Mutating a nanobody against a SnoaL-like protein

The starting design is a 112-residue nanobody that sits against a mostly helical patch of a SnoaL-like protein from Alcaligenaceae, using its framework as well as its CDR loops. None of these binders has been made or assayed; the structures and outcomes are all computed.

Target sequence: MSESVSPQERYKMIARWFEQLTLKSLDTIDTIYSPSAAFSDPFNDVVGIDRVKAVYAHMFATLDNPRFVLDRILTEDMSAFVLWTFEFQLSGQSHRIAGVTHFELDDHGLVTLHRDYWDAAKQVYEKVPLLGPVLRWLRKRMSA

Starting nanobody: EVQLVESGGGLVQAGGSLRLSCVASGITIGNNNMAWYRQPPGNERDWVATIKGDATSYADSVKGRFTVSRDNAKNTLYLQMNSLEPEDTATYYCWDAKNDIWGQGTLVTVSS

Here is the predicted structure of the unmutated complex.
């Protein structure tokens, strides 16, 4: 941060952006992410702000009423871990996913790393008719 | 039969304009969430634009030059492409997110 805004204040601004995110407000993503930002979650592993923007555009295209609720922000210098709940509707059914995001900022307060941690297999894939039974079978094989 | 068919591609010089059409049959696109993607030769498919209700969003590389719109009376999604650059050369695909249906694509070639 080359200006007077602390990383903690910056992460609160970032959190508000996510909580207020719509398909239209996604156009301001360059106020949040570095052009070369790295983004990963259980479905995606991409580099570059256009590809990050595409992840969110796909979310809005495929899910109804997607909404982030930021539960807690733990900040250490330029790094943060954000606990969140993601709510959405898919095929008329409501879903909630809990997760954590690891963020890193550059000197300009732009996100350079965004890594999501959440259990896609248990919370999403196992609920898909054909894929779910296979994943539940595999999970049982790997459990002690 | 449910189908999306893109048209309007072709060869255009840099700085030129094209309008792509995506005509749906077997479904009514209505207010379905829809998108345009493109695949440059030898590369992965890239997102271009999304329309959800009246809201739109664009990849930063095309923002200000491309406009997505639809005409429900013609059951058609459009992509207006202005100020074309050689980097816009790709096969352009229409996607209906509600039904998870893709068109066959239309090739756009932008010469320098």
């Amino acid at each position: 941060m080359s200006e007077s805004v602390s990383p903690q204040e910056r992460y609160k601004m970032i959190a508000r952006w996510f909580e207020q995110l719509t398909l239209k407000s996604l156009d301001t993503i360059d106020t949040i992410y570095s052009p070369s930002a790295a983004f990963s979650d259980p479905f995606n592993d991409v580099v570059g702000i256009d590809r990050v923007k595409a992840v969110y555009a796909h979310m809005f295209a495929t899910l109804d009423n997607p909404r982030f609720v930021l539960d807690r922000i733990l900040t250490e210098d330029m790094s943060a871990f954000v606990l969140w709940t993601f709510e959405f509707q898919l095929s008329g059914q409501s879903h909630r996913i809990a997760g954590v995001t690891h963020f890193e900022l550059d000197d300009h307060g732009l996100v350079t790393l965004h890594r999501d941690y959440w259990d896609a297999a248990k919370q999403v894939y196992e609920k898909v008719p054909l894929l779910g039974p296979v994943l539940r079978w595999l999970r049982k094989r790997m459990s002690a | 039969e449910v189908q999306l068919v893109e048209s309007g591609g072709g060869l255009v010089q840099a700085g030129g304009s094209l309008r792509l059409s995506c005509v749906a049959s077997g479904i009514t696109i209505g207010n379905n969430n829809m998108a345009w993607y493109r695949q440059p030769p030898g590369n992965e498919r890239d997102w271009v634009a999304t329309i959800k209700g009246d809201a739109t969003s664009y990849a930063d590389s095309v923002k200000g030059r491309f406009t997505v719109s639809r005409d429900n009376a013609k059951n058609t999604l459009y992509l207006q492409m202005n100020s074309l650059e050689p980097e816009d050369t790709a096969t352009y695909y229409c996607w209906d997110a509600k039904n998870d249906i893709w068109g066959q694509g239309t090739l756009v070639t932008v010469s320098s």

Numbering is sequential along each chain, not by an antibody scheme. In CDR2, Thr50, Ala55 and Ser57 gather around target Leu23, and Ser57 also hydrogen-bonds to target Asp27. Binder Asn33 and Lys52 hydrogen-bond to the target backbone at Phe60, with Asn33 reaching that of Ala61 too. Framework Trp47 lies across target Lys53, Ala54 and Ala57, while Trp95 of CDR3 covers target His58, Ala61 and Thr62. Binder Asp46 and Asp60 form salt bridges with target Arg51 and Lys53, respectively. Each trial is compared with the reference, the best design so far.

Trial 1, K52R+A55K, is predicted to be very harmful. It replaces the lysine bonded to target Phe60 and the alanine against target Leu23, and the variant has no reliable pose. A lysine may be a poor neighbor for that leucine, but the two mutations cannot be separated here.

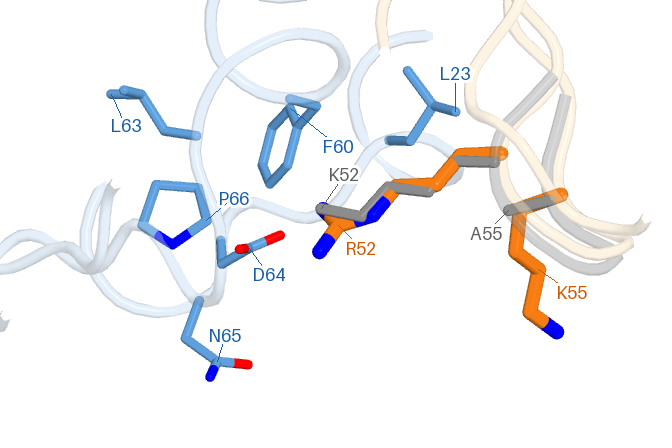
K52R+A55K near target Leu23, Phe60 and Asp64, with old side chains in gray, new ones in orange and target residues in blue. Dashes in these pictures mark polar contacts in a single prediction; the text counts only contacts that most of the models share.

Trial 2, T50R+A55L, underperforms badly in silico. Both original side chains are small and touch target Leu23. Enlarging them may crowd it, though the modelled complex is too uncertain to show this.

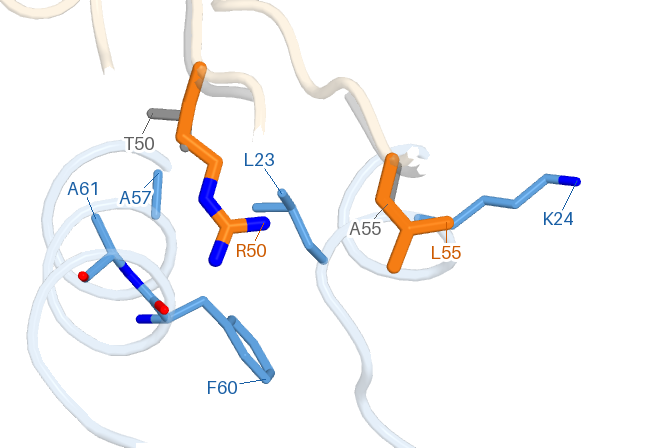
T50R+A55L laid onto the reference pose, beside target Leu23, Lys24 and Phe60.

In trial 3, T50F+A59K+W95H, the predicted effect is strongly negative. Binder Thr50 meets target Leu23, Ala59 only grazes target Asp50, and Trp95 offers a broad surface that histidine would struggle to match. With no dependable placement, the damage cannot be assigned to one mutation.

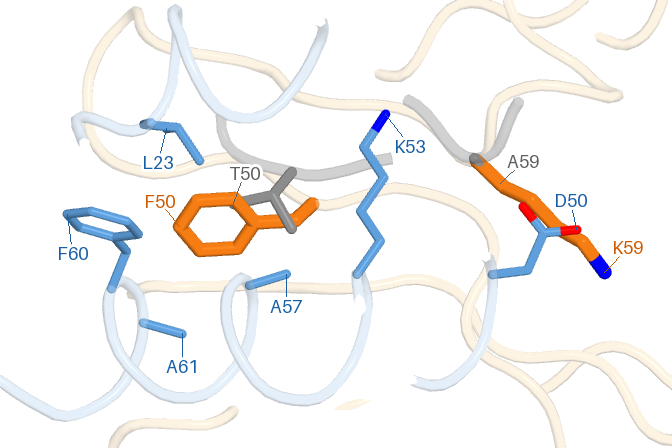
T50F and A59K with target Leu23, Asp50, Lys53 and Phe60.

Trial 4, S57A, is expected to help and becomes the reference. Alanine keeps the contact with target Leu23 but gives up the hydrogen bond to target Asp27. Meanwhile binder Lys63 trades its bond to the Asp27 backbone for a salt bridge with the side chain. A plain methyl group probably suits the leucine better than a hydroxyl does.

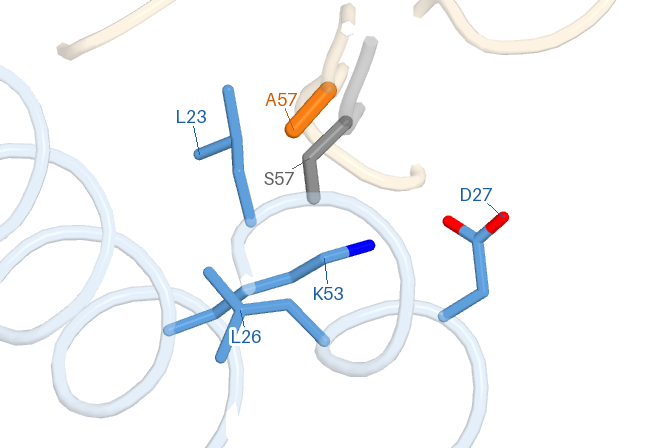
S57A among target Leu23, Leu26, Asp27 and Lys53.

Trial 5, N33E+A57G+Y58F, is predicted to bind far more weakly. It removes the amide bonded to the backbone of target Phe60 and Ala61, along with the methyl against target Leu23. Binder Tyr58 bonds to target Lys53 through its backbone, which phenylalanine could in principle preserve, but the new contacts are unresolved.

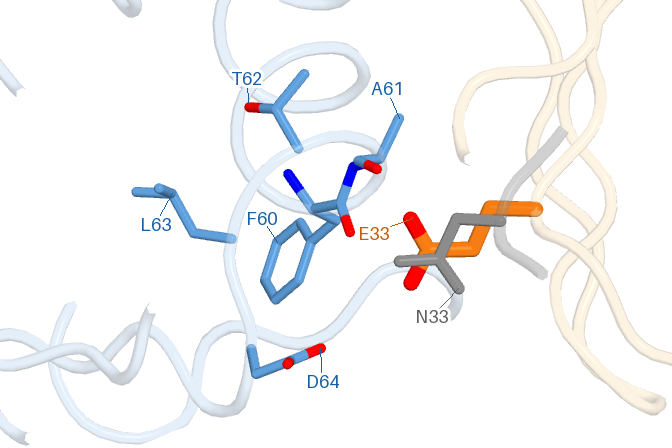
N33E beside the target stretch from Phe60 to Asp64.

Trial 6, A57V+D100Y, is expected to hurt severely. In the reference, binder Asp100 forms a salt bridge with target Arg141, which tyrosine cannot make, and valine adds a branch beside target Leu23. Either could matter; no convincing pose emerges.

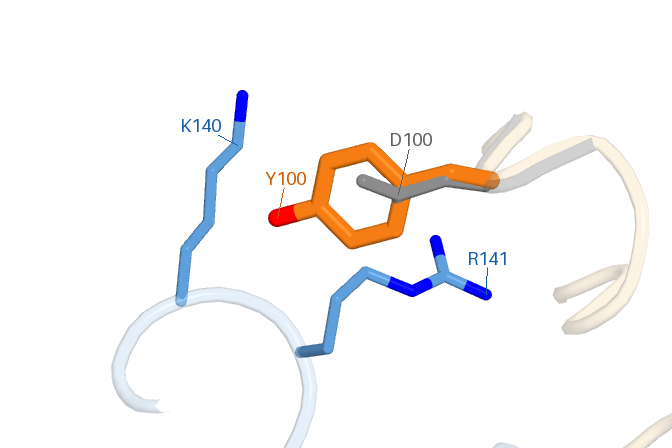
D100Y laid onto the reference pose, near target Lys140 and Arg141.

Trial 7, A57Y alone, has a strongly negative predicted effect. The nanobody can no longer be placed reliably, which suggests that the space alanine fills against target Leu23 cannot take an aromatic ring.

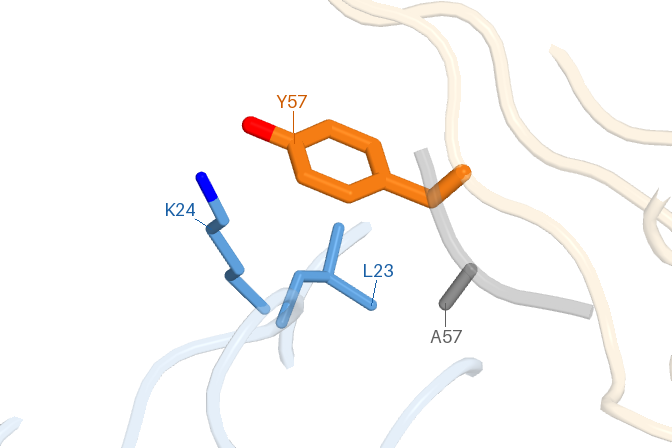
A57Y next to target Leu23 and Lys24.

Trial 8, A55E+Y58S, outperforms the reference in silico, and both mutations are carried forward. Glu55 still rests on target Leu23 and now also lies against target Lys24, hydrogen-bonding to its backbone. Ser58 retains the main-chain bond to target Lys53, so that bond needs no ring. Binder Ala59 closes onto target Asp50, although the Lys63 salt bridge goes and binder Asp60 approaches the like charge of target Asp30. The glutamate's reach is a plausible benefit, but it is not isolated.

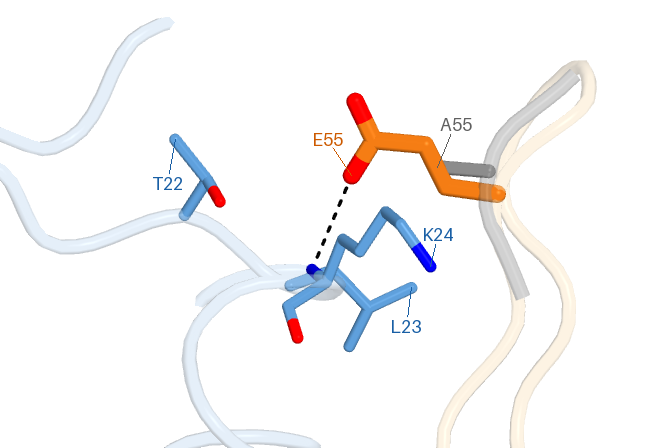
A55E alongside target Thr22, Leu23 and Lys24.

Trial 9, S58D+A97K+D100Y, is predicted to be very harmful. An acid replaces the serine near target Lys53, and a long cation replaces the alanine on target Ala61. Binder Asp100 has no steady partner in this reference. Without a trustworthy pose, the cause stays open.

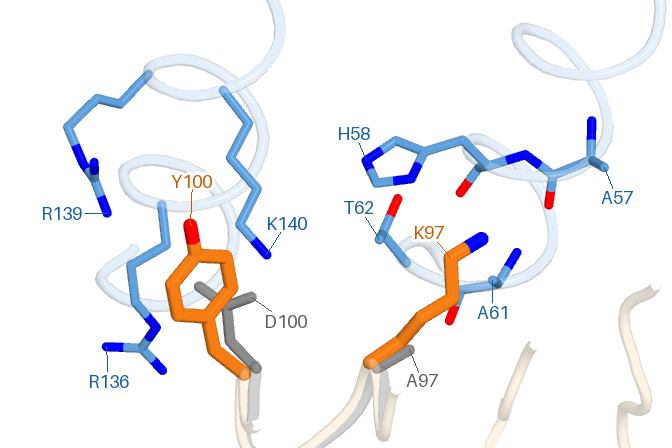
A97K and D100Y laid onto the reference pose, with target Ala61, Thr62, Arg136, Arg139 and Lys140.

Trial 10, N33D+E55A, is predicted to bind much more weakly. Asp33 still touches target Ala61 but loses the backbone hydrogen bonds, as expected when an amide donor becomes a carboxylate, and it sits close to the like charge of target Asp64. Ala55 keeps target Leu23 but lets go of Lys24. Both losses may contribute.

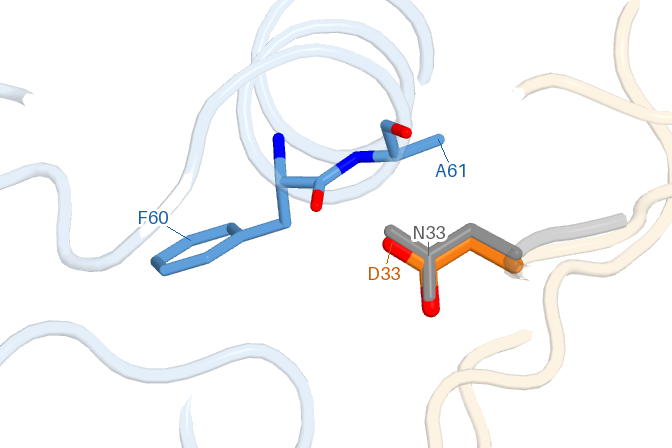
N33D beside target Phe60 and Ala61.

Trial 11, N33W, underperforms by a wide margin in silico. The compact amide bonded to target Phe60 and Ala61 gives way to an indole, and the pose becomes uncertain. The ring is probably too bulky for the existing arrangement.

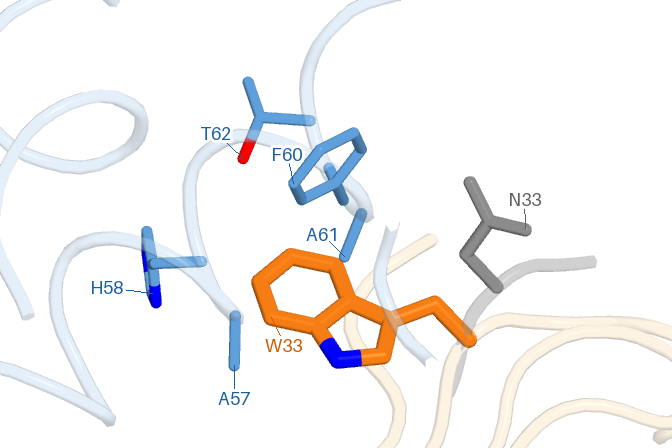
N33W with target His58, Phe60, Ala61 and Thr62.

Trial 12, T56Y, is predicted to be harmless but no improvement, so the reference stands. Threonine and tyrosine both merely brush target Leu23. Binder Lys52 loses its packing against target Phe60, and Glu55 loses its packing against target Leu23 and its bond to Lys24; the contacts do not explain why this costs so little.

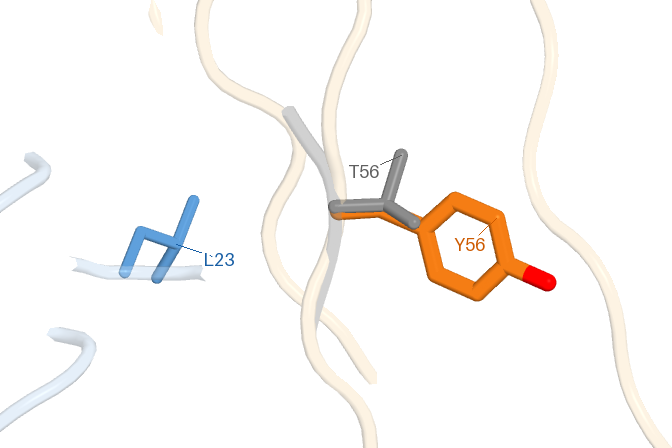
T56Y near target Leu23.

For trial 13, N33W+A57V+S58T, the predicted effect is strongly negative. Trp33 lies against target Leu23, Phe60 and Ala61, Val57 reaches target Leu23, Leu26 and Lys53, and Thr58 keeps its backbone bond. Yet the Asn33 hydrogen bonds are gone, binder Lys52 releases target Phe60, and Glu55 comes off target Leu23. The added hydrophobic contact apparently does not pay for what it displaces.

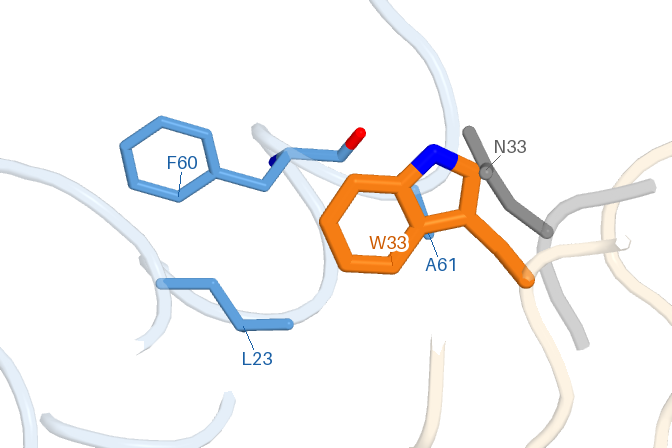
N33W among target Leu23, Phe60 and Ala61.

Trial 14, T50I+A97I+D100S, is expected to hurt greatly. Ile50 leaves target Leu23 for target Ala57 and Ala61, Ile97 only skims the surface where alanine rested, and position 100 remains without a steady partner. Binder Asn33 and Glu55 lose their bonds to target Phe60 and Lys24, and Trp95 loses target Ala61. The larger side chains may be shifting the whole interface.

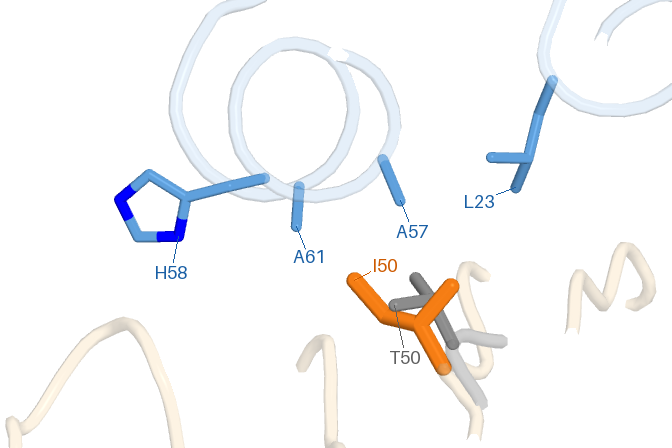
T50I with target Leu23, Ala57, His58 and Ala61.

Trial 15, N33G+K52R+T56A, is predicted to bind more tightly and becomes the reference. Gly33 gives up the asparagine's bonds, but Arg52 now hydrogen-bonds to the backbone of target Phe60, Ala61 and Leu63 and forms a salt bridge with target Asp64. A guanidinium group is well suited to the carbonyls exposed at a helix end. Binder Ala56 stays peripheral, and Ala97 gains target Thr62. Glycine may make room for the arginine, which in trial 1 came with Asn33 and Lys55, but that coupling is an inference.

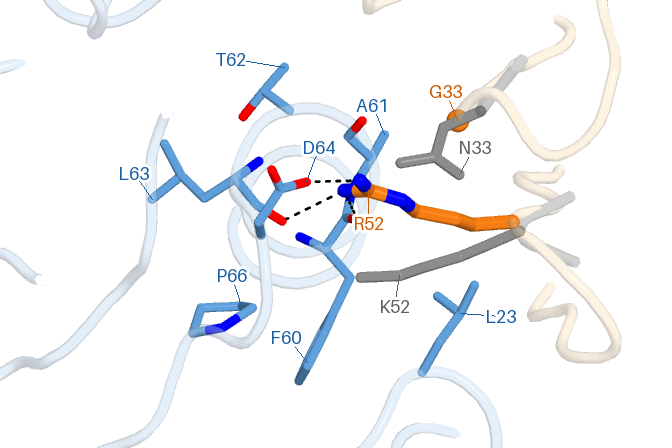
K52R and N33G around target Phe60, Ala61, Leu63 and Asp64.

Trial 16, G33W+A56V, underperforms severely in silico. Neither original residue makes much contact, and the variant finds no reliable pose. Every design with Trp33 has fared poorly, so crowding near target Ala61 is the likelier cause, though valine is not cleared.

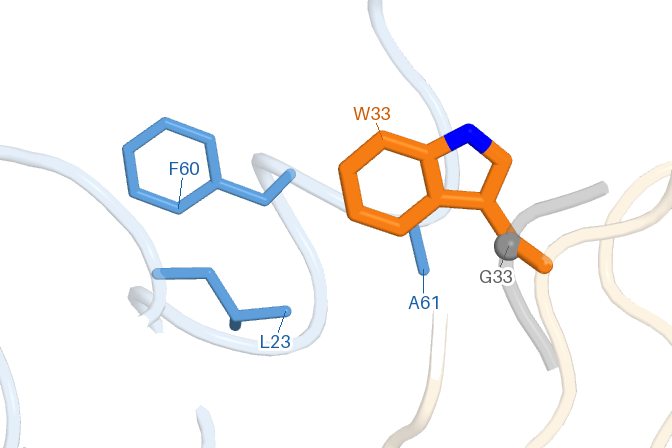
G33W near target Leu23, Phe60 and Ala61.

Trial 17, R52F, is expected to hurt. Phenylalanine can supply neither the backbone hydrogen bonds nor the salt bridge, and it makes only glancing contact with target Leu23, Phe60, Ala61 and Asp64. This single mutation supports a real contribution from the arginine's polar contacts in the model.

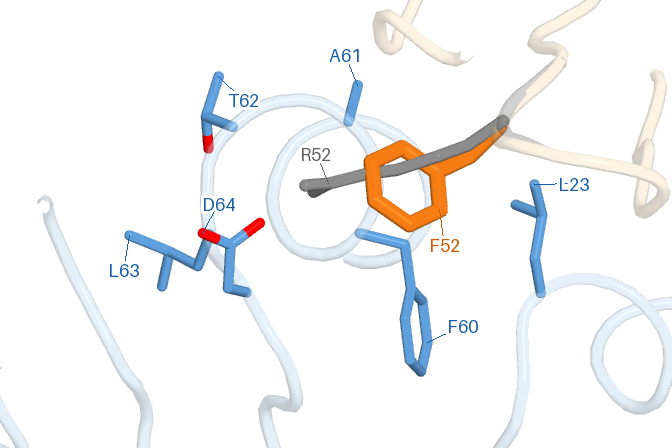
R52F with target Leu23, Phe60, Ala61 and Asp64.

The best design is therefore that of trial 15, which carries N33G+K52R+A55E+T56A+S57A+Y58S and far outperforms the start in silico.

Final nanobody: EVQLVESGGGLVQAGGSLRLSCVASGITIGNNGMAWYRQPPGNERDWVATIRGDEAASADSVKGRFTVSRDNAKNTLYLQMNSLEPEDTATYYCWDAKNDIWGQGTLVTVSS

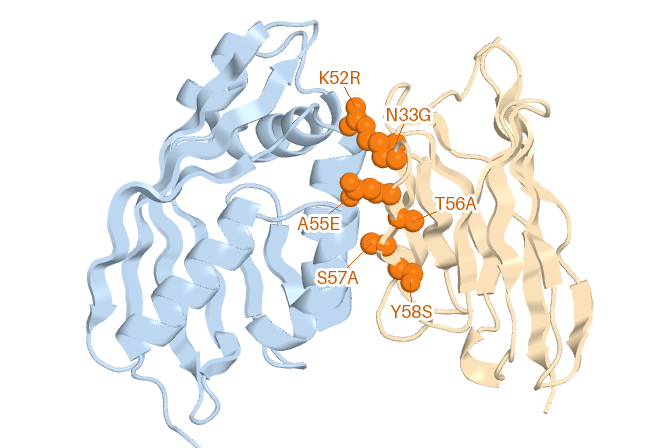
The whole final complex, with the target in pale blue, the binder in pale orange and side chains that differ from the start as orange spheres.

The predictions favor a binder that surrounds target Leu23 closely and offers hydrogen bonds to the nearby backbone. On the binder, that means compact Thr50 and Ala57 against the leucine, Glu55 reaching the backbone of target Leu23 and Lys24, and Arg52, accompanied by Gly33, engaging the helix end and target Asp64. Binder Trp47, Trp95 and the small Ala97 cover the target helix from Lys53 to Thr62, while framework Asp46, Asp60 and Ser61 pair with target Arg51, Lys53 and Asp50. Binder position 58 contributes through its backbone, and position 56 appears tolerant.

The predictions disfavor tryptophan at binder position 33, phenylalanine at 52 and tyrosine at 57. On the weaker evidence of combined mutations, they also argue against an acid at 33 and larger side chains at 50 or 97. At this site, added bulk is not expected to make up for lost hydrogen bonds to the target backbone.